# Mutations in a nanobody designed against a Hyphomicrobiales DUF934 domain-containing protein

Target, the DUF934 domain-containing protein (possibly a single domain of it): MPILKKGAWTSDEWISVDDDTELPAKGDLLVSLTRYQENTEALTARAGKLGVRLEASEAPEAIADVVGSFDLITIDFPAFKDGRGYSYARLLRERFGYTGELRAVGNVLRDQLSLMWRCGFDAFHVNQSITPEVFAESIGELTLVYQPTGVTKDTIMNARLK

Starting nanobody, numbered sequentially along the chain: QVQLVESGGGLVQAGGSLRLSCAASGSISRILAMGWYRQAPGKERELVAAILIESGSTYYADSVKGRFTISRDNAKNTVYLQMNSLKPEDTAVYYCAARLRNERDLYWGQGTQVTVSS

Computed backbone of the complex, before any changes:
Amino acid sequence: MPILKKGAWTSDEWISVDDDTELPAKGDLLVSLTRYQENTEALTARAGKLGVRLEASEAPEAIADVVGSFDLITIDFPAFKDGRGYSYARLLRERFGYTGELRAVGNVLRDQLSLMWRCGFDAFHVNQSITPEVFAESIGELTLVYQPTGVTKDTIMNARLK
Amino acid sequence: QVQLVESGGGLVQAGGSLRLSCAASGSISRILAMGWYRQAPGKERELVAAILIESGSTYYADSVKGRFTISRDNAKNTVYLQMNSLKPEDTAVYYCAARLRNERDLYWGQGTQVTVSS
């Protein structure tokens, strides 16, 4: 599935490594929190980028001291209602100072996008019915740029940074 | 930006010891981890040992466990690789590497040759 990152479709170059699979020698690796905790030194010192998956039950305090080690943090939203992921994102951004990609994965729905964005998520693993236009409407940006021929593309992308 | 300067390589007989040094300069406060890689002729670089700067926690490849020790200076700008019980298969160019916060690539030293004769 494609990634909606900062309002645009992006290919996912990350290698998602299952816990029972050998770590690839090369590439940008996305590992579970448990795998990271068991292999911290090697994963931090290896060539390539490092990402960590947080399940809904895995609070980010576990990585508070080392958020700078990650170019990607994903937070899983389960199919059933679970609000903890919003709090995790706020902690990562506001308390722990995480500045890398923060991705919502799992059961990501259109009506959640506004809150996810406001909590600090900047990437979304969504089905293709959630387009960049739908995303912009959800966070209120499209109403600022309803004239297609006069729209400054950079304005849409900069709205959150301010 | 970080610069890494290795020293301490050389020729040694099997069973002998060498101590490699890597001095770091520049944006050293951003360093998360330092490590030693080695590259034998015709092979890819492999991670041999690493140390996390904040915690001091260490990693060793299975091929060197019990024989090599990574450590760092009290000033925390220099890391060492003490290599004991050297074997001919340890012959390689050894590179110091550093991982900096929020950077995609490792920073590399120039490499130092270690040759273990039988």

All structures and mutational effects reported here were inferred by computation, and none was measured.

## Mutant 1: p.Leu52Phe and p.Tyr59Trp

In the binder's CDR2, Leu52 rested against target helix residues Thr40, Glu41 and Thr44, and Tyr59 against Ala42. Both were replaced with larger, aromatic residues. The modeled pair appeared to impair binding severely. No reliable complex emerged, possibly because the helix surface could not accommodate the added bulk, and the starting design remained the baseline.

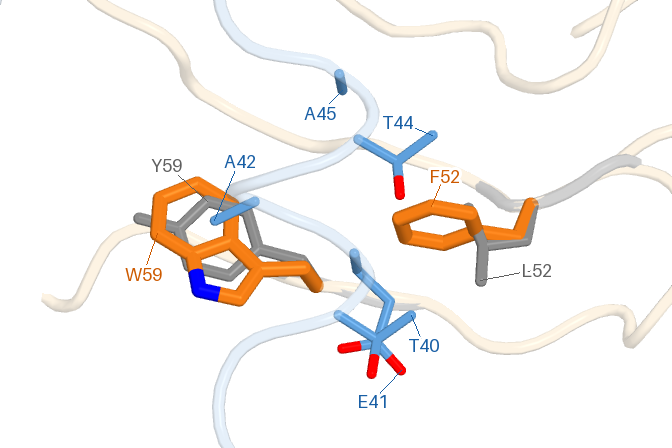
p.Leu52Phe and p.Tyr59Trp overlaid on the baseline pose near target Thr40, Glu41, Ala42 and Thr44, with old side chains gray, new ones orange and target residues blue. Each close-up shows one of several predicted models, with close polar atoms joined by dashes; some don't hold up in repeat predictions, and the text doesn't count them.

## Mutant 2: p.Leu52Ile and p.Glu54Pro

Binder Leu52 was exchanged for its β-branched isomer, and CDR2 Glu54, which had no persistent target contact, for proline. This sequence was predicted to bind more loosely and was dropped. Ile52 reached target Glu41 and Thr44 but not Thr40, while Pro54 remained unengaged. Binder Leu47 also lost target Ala42, and binder Arg99 lost its hydrogen bond to the target Arg46 backbone. Either altered branching or a stiffer loop may have shifted the fit.

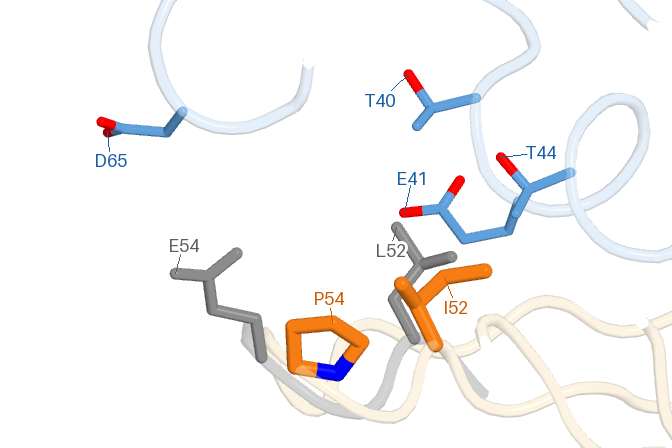
p.Leu52Ile and p.Glu54Pro with target Thr40, Glu41, Thr44 and Asp65.

## Mutant 3: p.Tyr59Thr, p.Asn102Leu and p.Arg104Gly

Binder Tyr59 lay against target Ala42. In CDR3, Asn102 grazed target Gly68 and Arg104 had no stable partner. Predicted binding after the three substitutions was reduced, and they were discarded. The binding mode was uncertain, though threonine may have been too short to cover the helix, or glycine may have loosened CDR3.

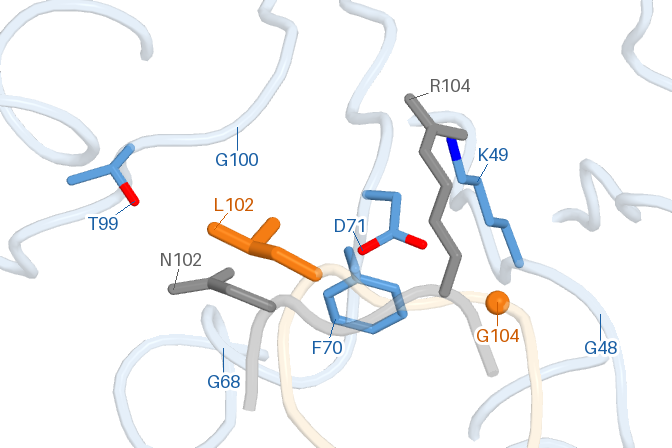
p.Arg104Gly and p.Asn102Leu with target Gly48, Lys49, Gly68 and Asp71.

## Mutant 4: p.Leu32His, p.Ala50Gly and p.Ser57Asp

Binder Leu32 (CDR1) lightly contacted target Thr44 and Ser69, and Ala50 (CDR2) brushed Glu41 and Ala45. Ser57 (CDR2) was hydrogen-bonded to target Glu41. The mutant's computed affinity decreased sharply, and the baseline stood. No dependable pose was found. Repulsion between the new aspartate and target Glu41 was plausible but could not be separated from the other changes.

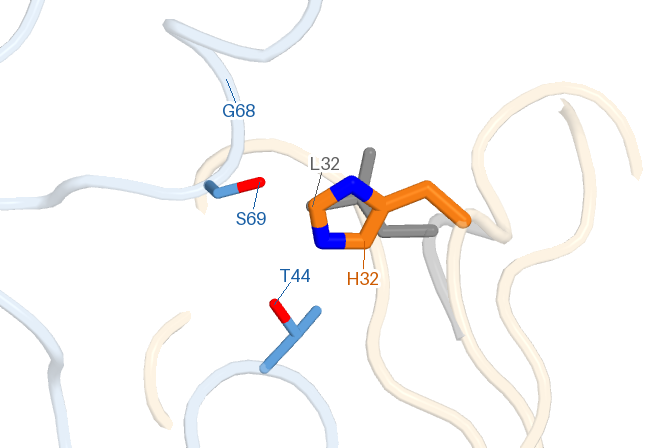
p.Leu32His overlaid on the baseline pose near target Thr44, Gly68 and Ser69.

## Mutant 5: p.Arg99Lys

Binder Arg99, in CDR3, hydrogen-bonded to the backbone of target Thr44 and Arg46, where the helix gives way to a loop. Introduced into the binder, lysine gave an improved predicted affinity, and this mutant became the baseline.

Lys99 lay against target Ala45 and bonded to the backbone of Arg46 and Gly48. Binder Arg104 now formed a salt bridge with target Asp28 and met Gly48 through packing and a main-chain hydrogen bond. In exchange, binder Ala33 lost target Thr44, while framework Tyr37 lost its bond to target Ala47 and framework Glu44 its salt bridge to target Lys26. Backbone carbonyls at a helix end suit a cationic donor, and the slimmer lysine may have let CDR3 settle closer to the loop.

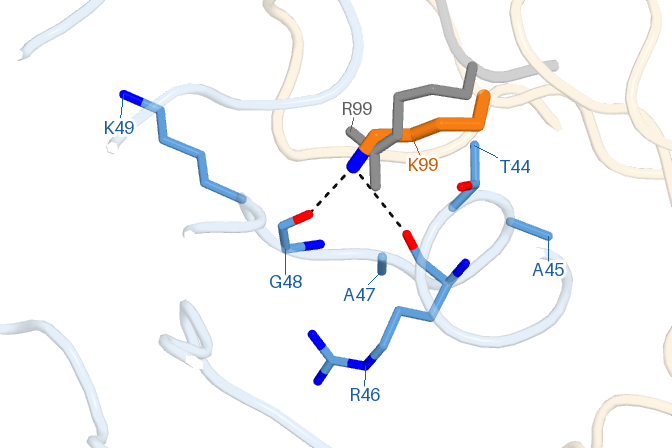
p.Arg99Lys with target Thr44, Ala45, Arg46 and Gly48.

## Mutant 6: p.Ser55Lys

Binder Ser55, in CDR2, had no lasting contact with the target. When modeled, lysine here appeared to leave binding essentially unaffected, so it was not adopted. Lys55 formed a salt bridge with target Asp65, and binder Ala33 regained target Thr44. An exposed ion pair may barely repay the cost of shedding water and immobilizing a flexible side chain.

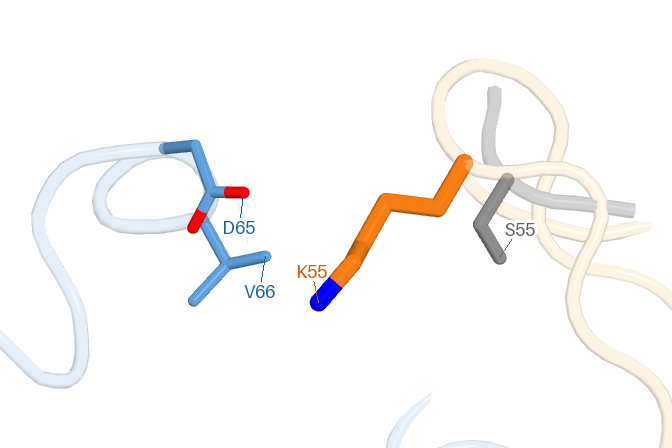
p.Ser55Lys with target Asp65 and Val66.

## Mutant 7: p.Ser57Tyr

Binder Ser57 sat against target Glu41 and hydrogen-bonded to it. The sequence containing tyrosine was predicted to bind far more loosely and was rejected. It could not be placed reliably on the target. Tyrosine retains a hydroxyl, but its ring probably carried that group too far out and crowded the helix.

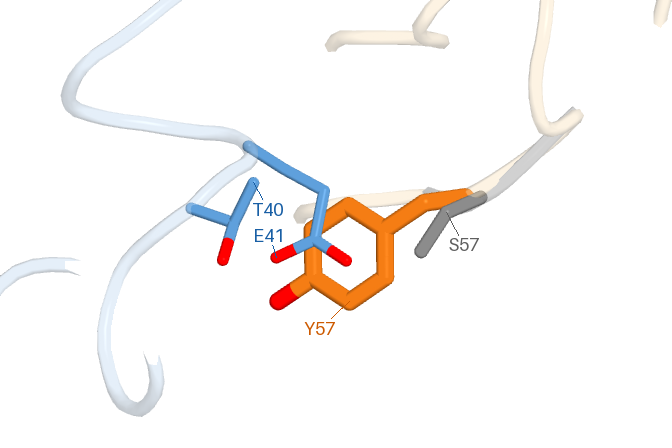
p.Ser57Tyr overlaid on the baseline pose near target Thr40 and Glu41.

## Mutant 8: p.Lys99Arg, p.Arg101Phe and p.Leu106Ala

In CDR3, Lys99 bonded to the target's Arg46 and Gly48 backbone, Arg101 skimmed target Gly68, and Leu106 covered target Arg46 and Ala47. Computed binding after these mutations was greatly reduced, leaving the baseline unchanged. The pose was unresolved. Reverting position 99 presumably surrendered the earlier gain, and alanine would have offered the target loop less nonpolar surface.

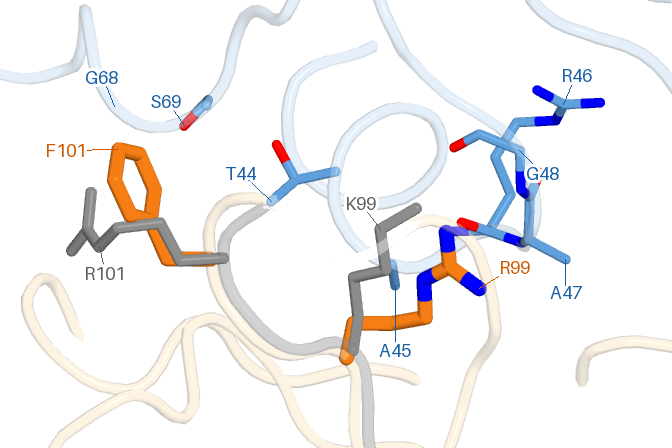
p.Lys99Arg and p.Arg101Phe overlaid on the baseline pose near target Thr44, Arg46, Gly48 and Gly68.

## Mutant 9: p.Leu52Gln, p.Arg104Ile and p.Leu106Phe

Binder Leu52 contacted target Glu41 and Thr44, and Leu106 contacted Arg46 and Ala47. Binder Arg104 paired with target Asp28 and lay along Gly48 and the like-charged Lys49. The mutant's predicted affinity fell steeply, and it was set aside. No credible complex formed. Isoleucine could not have kept the salt bridge, although either leucine replacement may also have contributed.

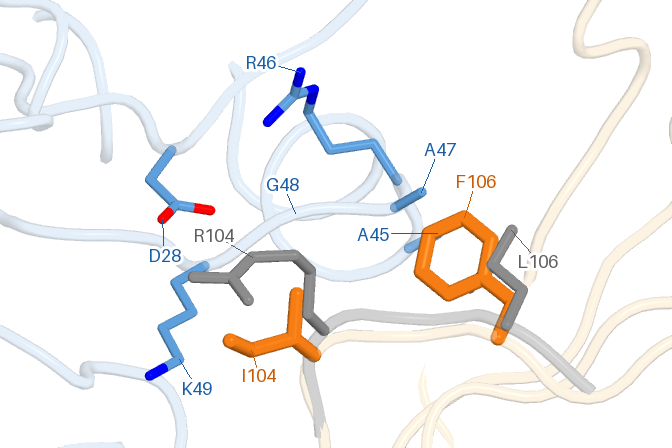
p.Arg104Ile and p.Leu106Phe overlaid on the baseline pose near target Asp28, Arg46, Ala47 and Lys49.

## Mutant 10: p.Ser57Asp and p.Leu106Thr

Binder Ser57 hydrogen-bonded to target Glu41, while Leu106 rested on target Arg46 and Ala47. Introduced together, aspartate and threonine gave a severely compromised predicted affinity and were not kept. The binder's placement was uncertain. As in mutant 4, an acid would have faced target Glu41, and threonine may have covered the loop poorly.

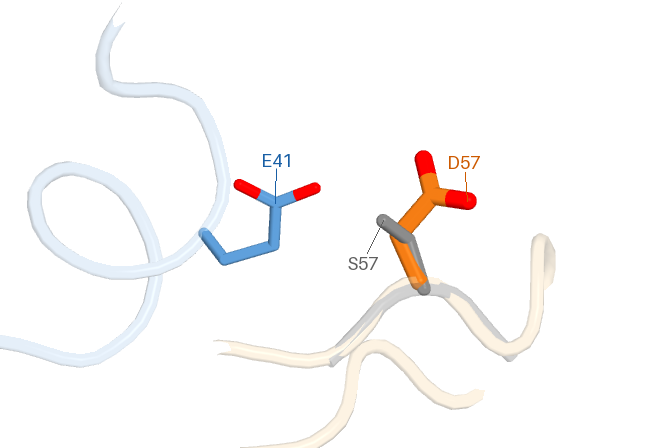
p.Ser57Asp overlaid on the baseline pose near target Glu41.

## Mutant 11: p.Ala33Ser, p.Ser57Arg and p.Leu106Phe

Binder Ala33, in CDR1, abutted target Ala45. Ser57 and Leu106 held their contacts with target Glu41 and the Arg46–Ala47 loop, respectively. The modeled combination appeared to impair binding strongly and was discarded. No trustworthy pose resulted. Arginine complemented target Glu41 in charge but may have been too long, and the other mutations could equally have been responsible.

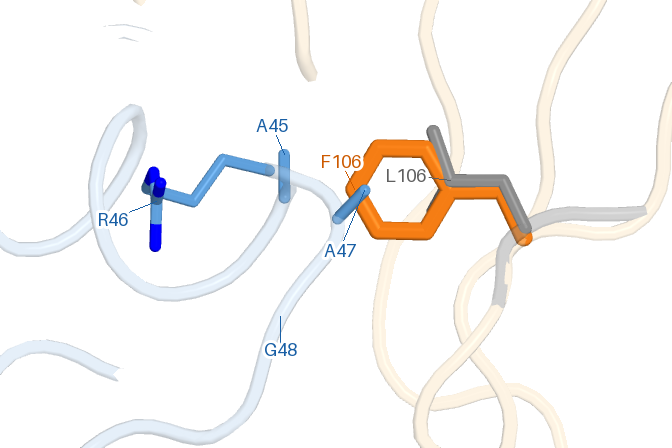
p.Leu106Phe overlaid on the baseline pose near target Ala45, Arg46, Ala47 and Gly48.

## Mutant 12: p.Ala33Ile and p.Ser57Asn

Binder Ala33, facing target Ala45, was enlarged, and Ser57, bonded to target Glu41, received an amide. This sequence was expected to bind much more loosely, and the baseline was retained. Its binding mode was unclear. Asparagine can still donate a hydrogen bond, so crowding of the helix by isoleucine seemed the likelier cause.

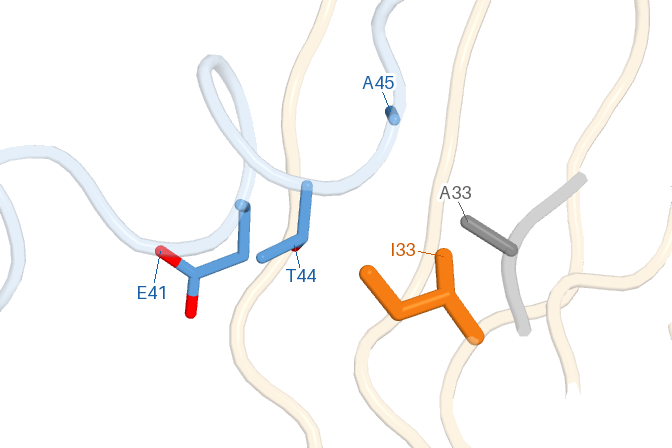
p.Ala33Ile with target Glu41, Thr44 and Ala45.

## Mutant 13: p.Lys99Thr and p.Arg104His

Binder Lys99 bonded to the backbone of target Arg46 and Gly48, and Arg104 formed the salt bridge with target Asp28. Predicted binding after both replacements was much reduced, and neither was carried forward. No convincing pose was obtained. The shorter, largely uncharged side chains probably could not sustain CDR3's polar contacts.

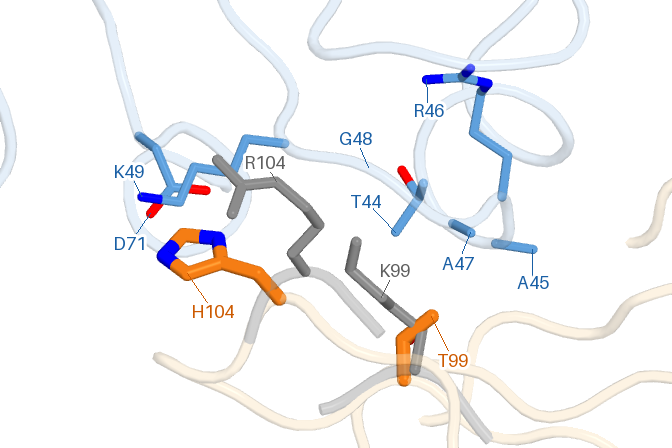
p.Arg104His and p.Lys99Thr overlaid on the baseline pose near target Arg46, Gly48 and Lys49.

## Mutant 14: p.Ser57Asn and p.Tyr59Leu

Binder Ser57 hydrogen-bonded to target Glu41, and Tyr59 lay over Glu41 and Ala42. The mutant's computed affinity increased greatly, making it the new baseline.

Asn57 and Leu59 preserved their predecessors' contacts. In addition, binder Leu52 reached target Thr40, and the backbone of binder Asn102 hydrogen-bonded to target Asp71. A neutral donor beside a more compact hydrophobic residue may have seated CDR2 better on the helix. Neither mutation was tested alone, but the result supported suspecting p.Ala33Ile in mutant 12.

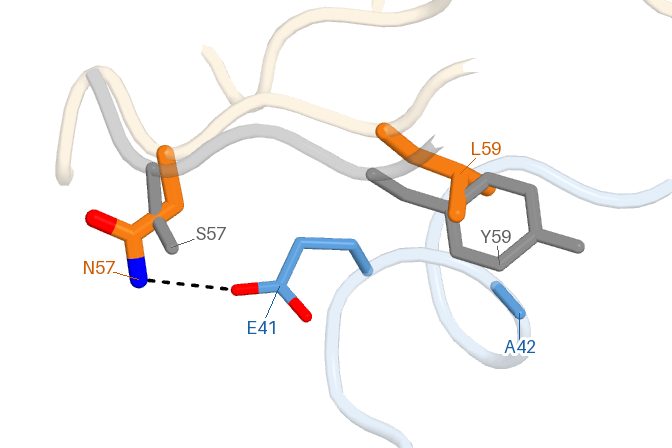
p.Tyr59Leu and p.Ser57Asn with target Glu41 and Ala42.

## Mutant 15: p.Leu52Arg, p.Arg101Tyr and p.Arg104Lys

Binder Leu52 spanned target Thr40, Glu41 and Thr44, Arg101 touched target Gly68, and Arg104 engaged target Asp28, Gly48 and Lys49. Introduced into the binder, these mutations gave a heavily compromised predicted affinity and were rejected. No reliable arrangement emerged. A long, charged residue at 52 may have disrupted helix packing, and lysine at 104 may not have reproduced arginine's geometry.

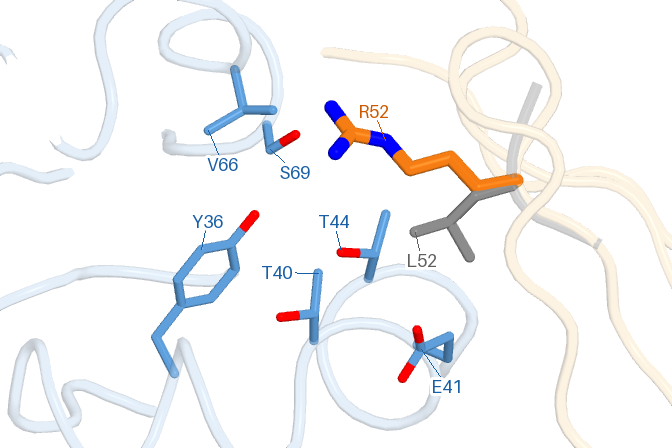
p.Leu52Arg overlaid on the baseline pose near target Thr40, Glu41 and Thr44.

## Mutant 16: p.Glu54Lys and p.Lys99Gly

Binder Glu54 made marginal contact with target Asp65, and Lys99 bonded to the target's Arg46 and Gly48 backbone. The modeled pair appeared to weaken binding substantially, so the baseline stayed. The complex was poorly defined. Losing the amine at 99 probably outweighed any benefit of a positive charge near target Asp65.

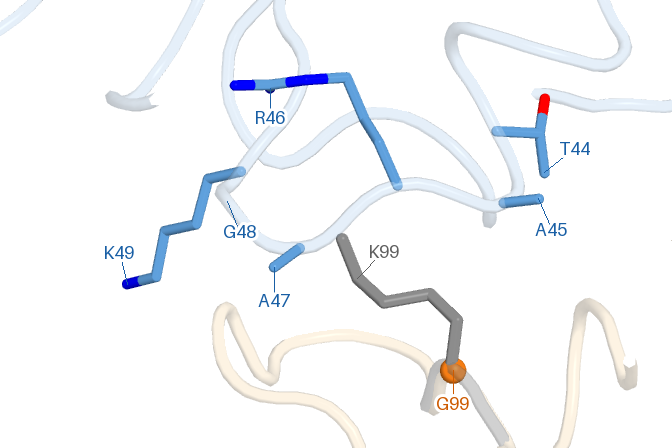
p.Lys99Gly overlaid on the baseline pose near target Thr44, Arg46 and Gly48.

## Mutant 17: p.Leu32Asn, p.Asn57Tyr and p.Leu59Lys

Binder Leu32 leaned on target Ser69, Asn57 bonded to target Glu41, and Leu59 covered target Glu41 and Ala42. The resulting sequence was predicted to bind far less tightly and was dropped. No dependable pose was found. Tyrosine at 57 had already been unfavorable alone, and replacing the leucines with polar residues may have compounded the loss.

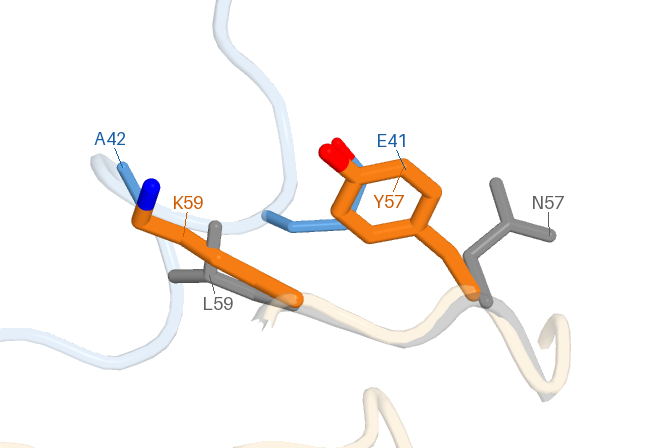
p.Asn57Tyr and p.Leu59Lys overlaid on the baseline pose near target Glu41 and Ala42.

## Mutant 18: p.Met34Phe, p.Glu54Tyr and p.Ser55Lys

Binder Met34 (CDR1) and Ser55 had no persistent target contacts, and Glu54 only grazed target Asp65. Predicted binding after these mutations was improved, and all were kept.

Tyr54 lay against target Val66 and Gly68, Lys55 paired with Asp65 and touched Val66, and Phe34 remained unengaged. Binder Lys99 gained a hydrogen bond to the target Thr44 backbone and Asn102 gained one to target Lys49, while Arg104 stopped packing against target Gly48. Because p.Ser55Lys alone had been neutral in an earlier background, replacing the acid near target Asp65 with an aromatic ring may have mattered, although no mutant isolated that change.

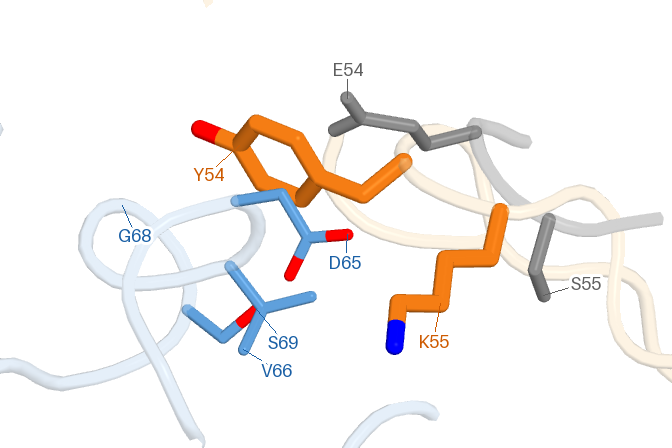
p.Glu54Tyr and p.Ser55Lys with target Asp65, Val66, Gly68 and Ser69.

## The resulting design

Mutant 18 was the best design overall, with a confidently modeled interface and predicted binding far above that of the starting nanobody. It carried p.Met34Phe, p.Glu54Tyr, p.Ser55Lys, p.Ser57Asn, p.Tyr59Leu and p.Arg99Lys.

Final sequence: QVQLVESGGGLVQAGGSLRLSCAASGSISRILAFGWYRQAPGKERELVAAILIYKGNTLYADSVKGRFTISRDNAKNTVYLQMNSLKPEDTAVYYCAAKLRNERDLYWGQGTQVTVSS

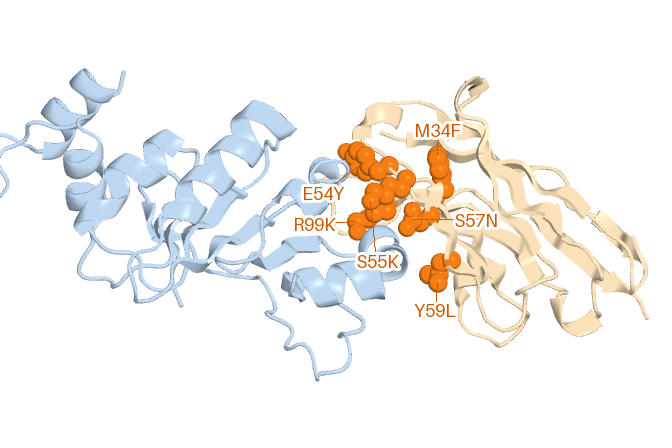
The final complex, with the target pale blue, the binder pale orange and side chains that differ from the start as orange spheres.

## What the predictions favored

Along the target's Thr40–Ala45 helix, the predictions favored a close fit of modest side chains: leucine at binder positions 52 and 59, alanine at 33, and a small neutral donor at 57, such as asparagine, facing target Glu41.

At the helix end and following loop, they favored binder Lys99 for the target's backbone carbonyls, Arg104 for target Asp28, and Leu106 against target Ala47. Around target Asp65–Asp71, the preferred design placed an aromatic residue at binder position 54, a lysine at 55, Leu32 against target Ser69, and Asn102 bonded to target Asp71 and Lys49. An added salt bridge alone did not improve predicted binding.

The clearest mutation to avoid was tyrosine at binder position 57. Mutants with aspartate or arginine there, a shortened residue at 99, or a replacement at 33, 52, 104 or 106 also fared poorly in prediction, but those changes always came in combination, so their individual costs remained uncertain.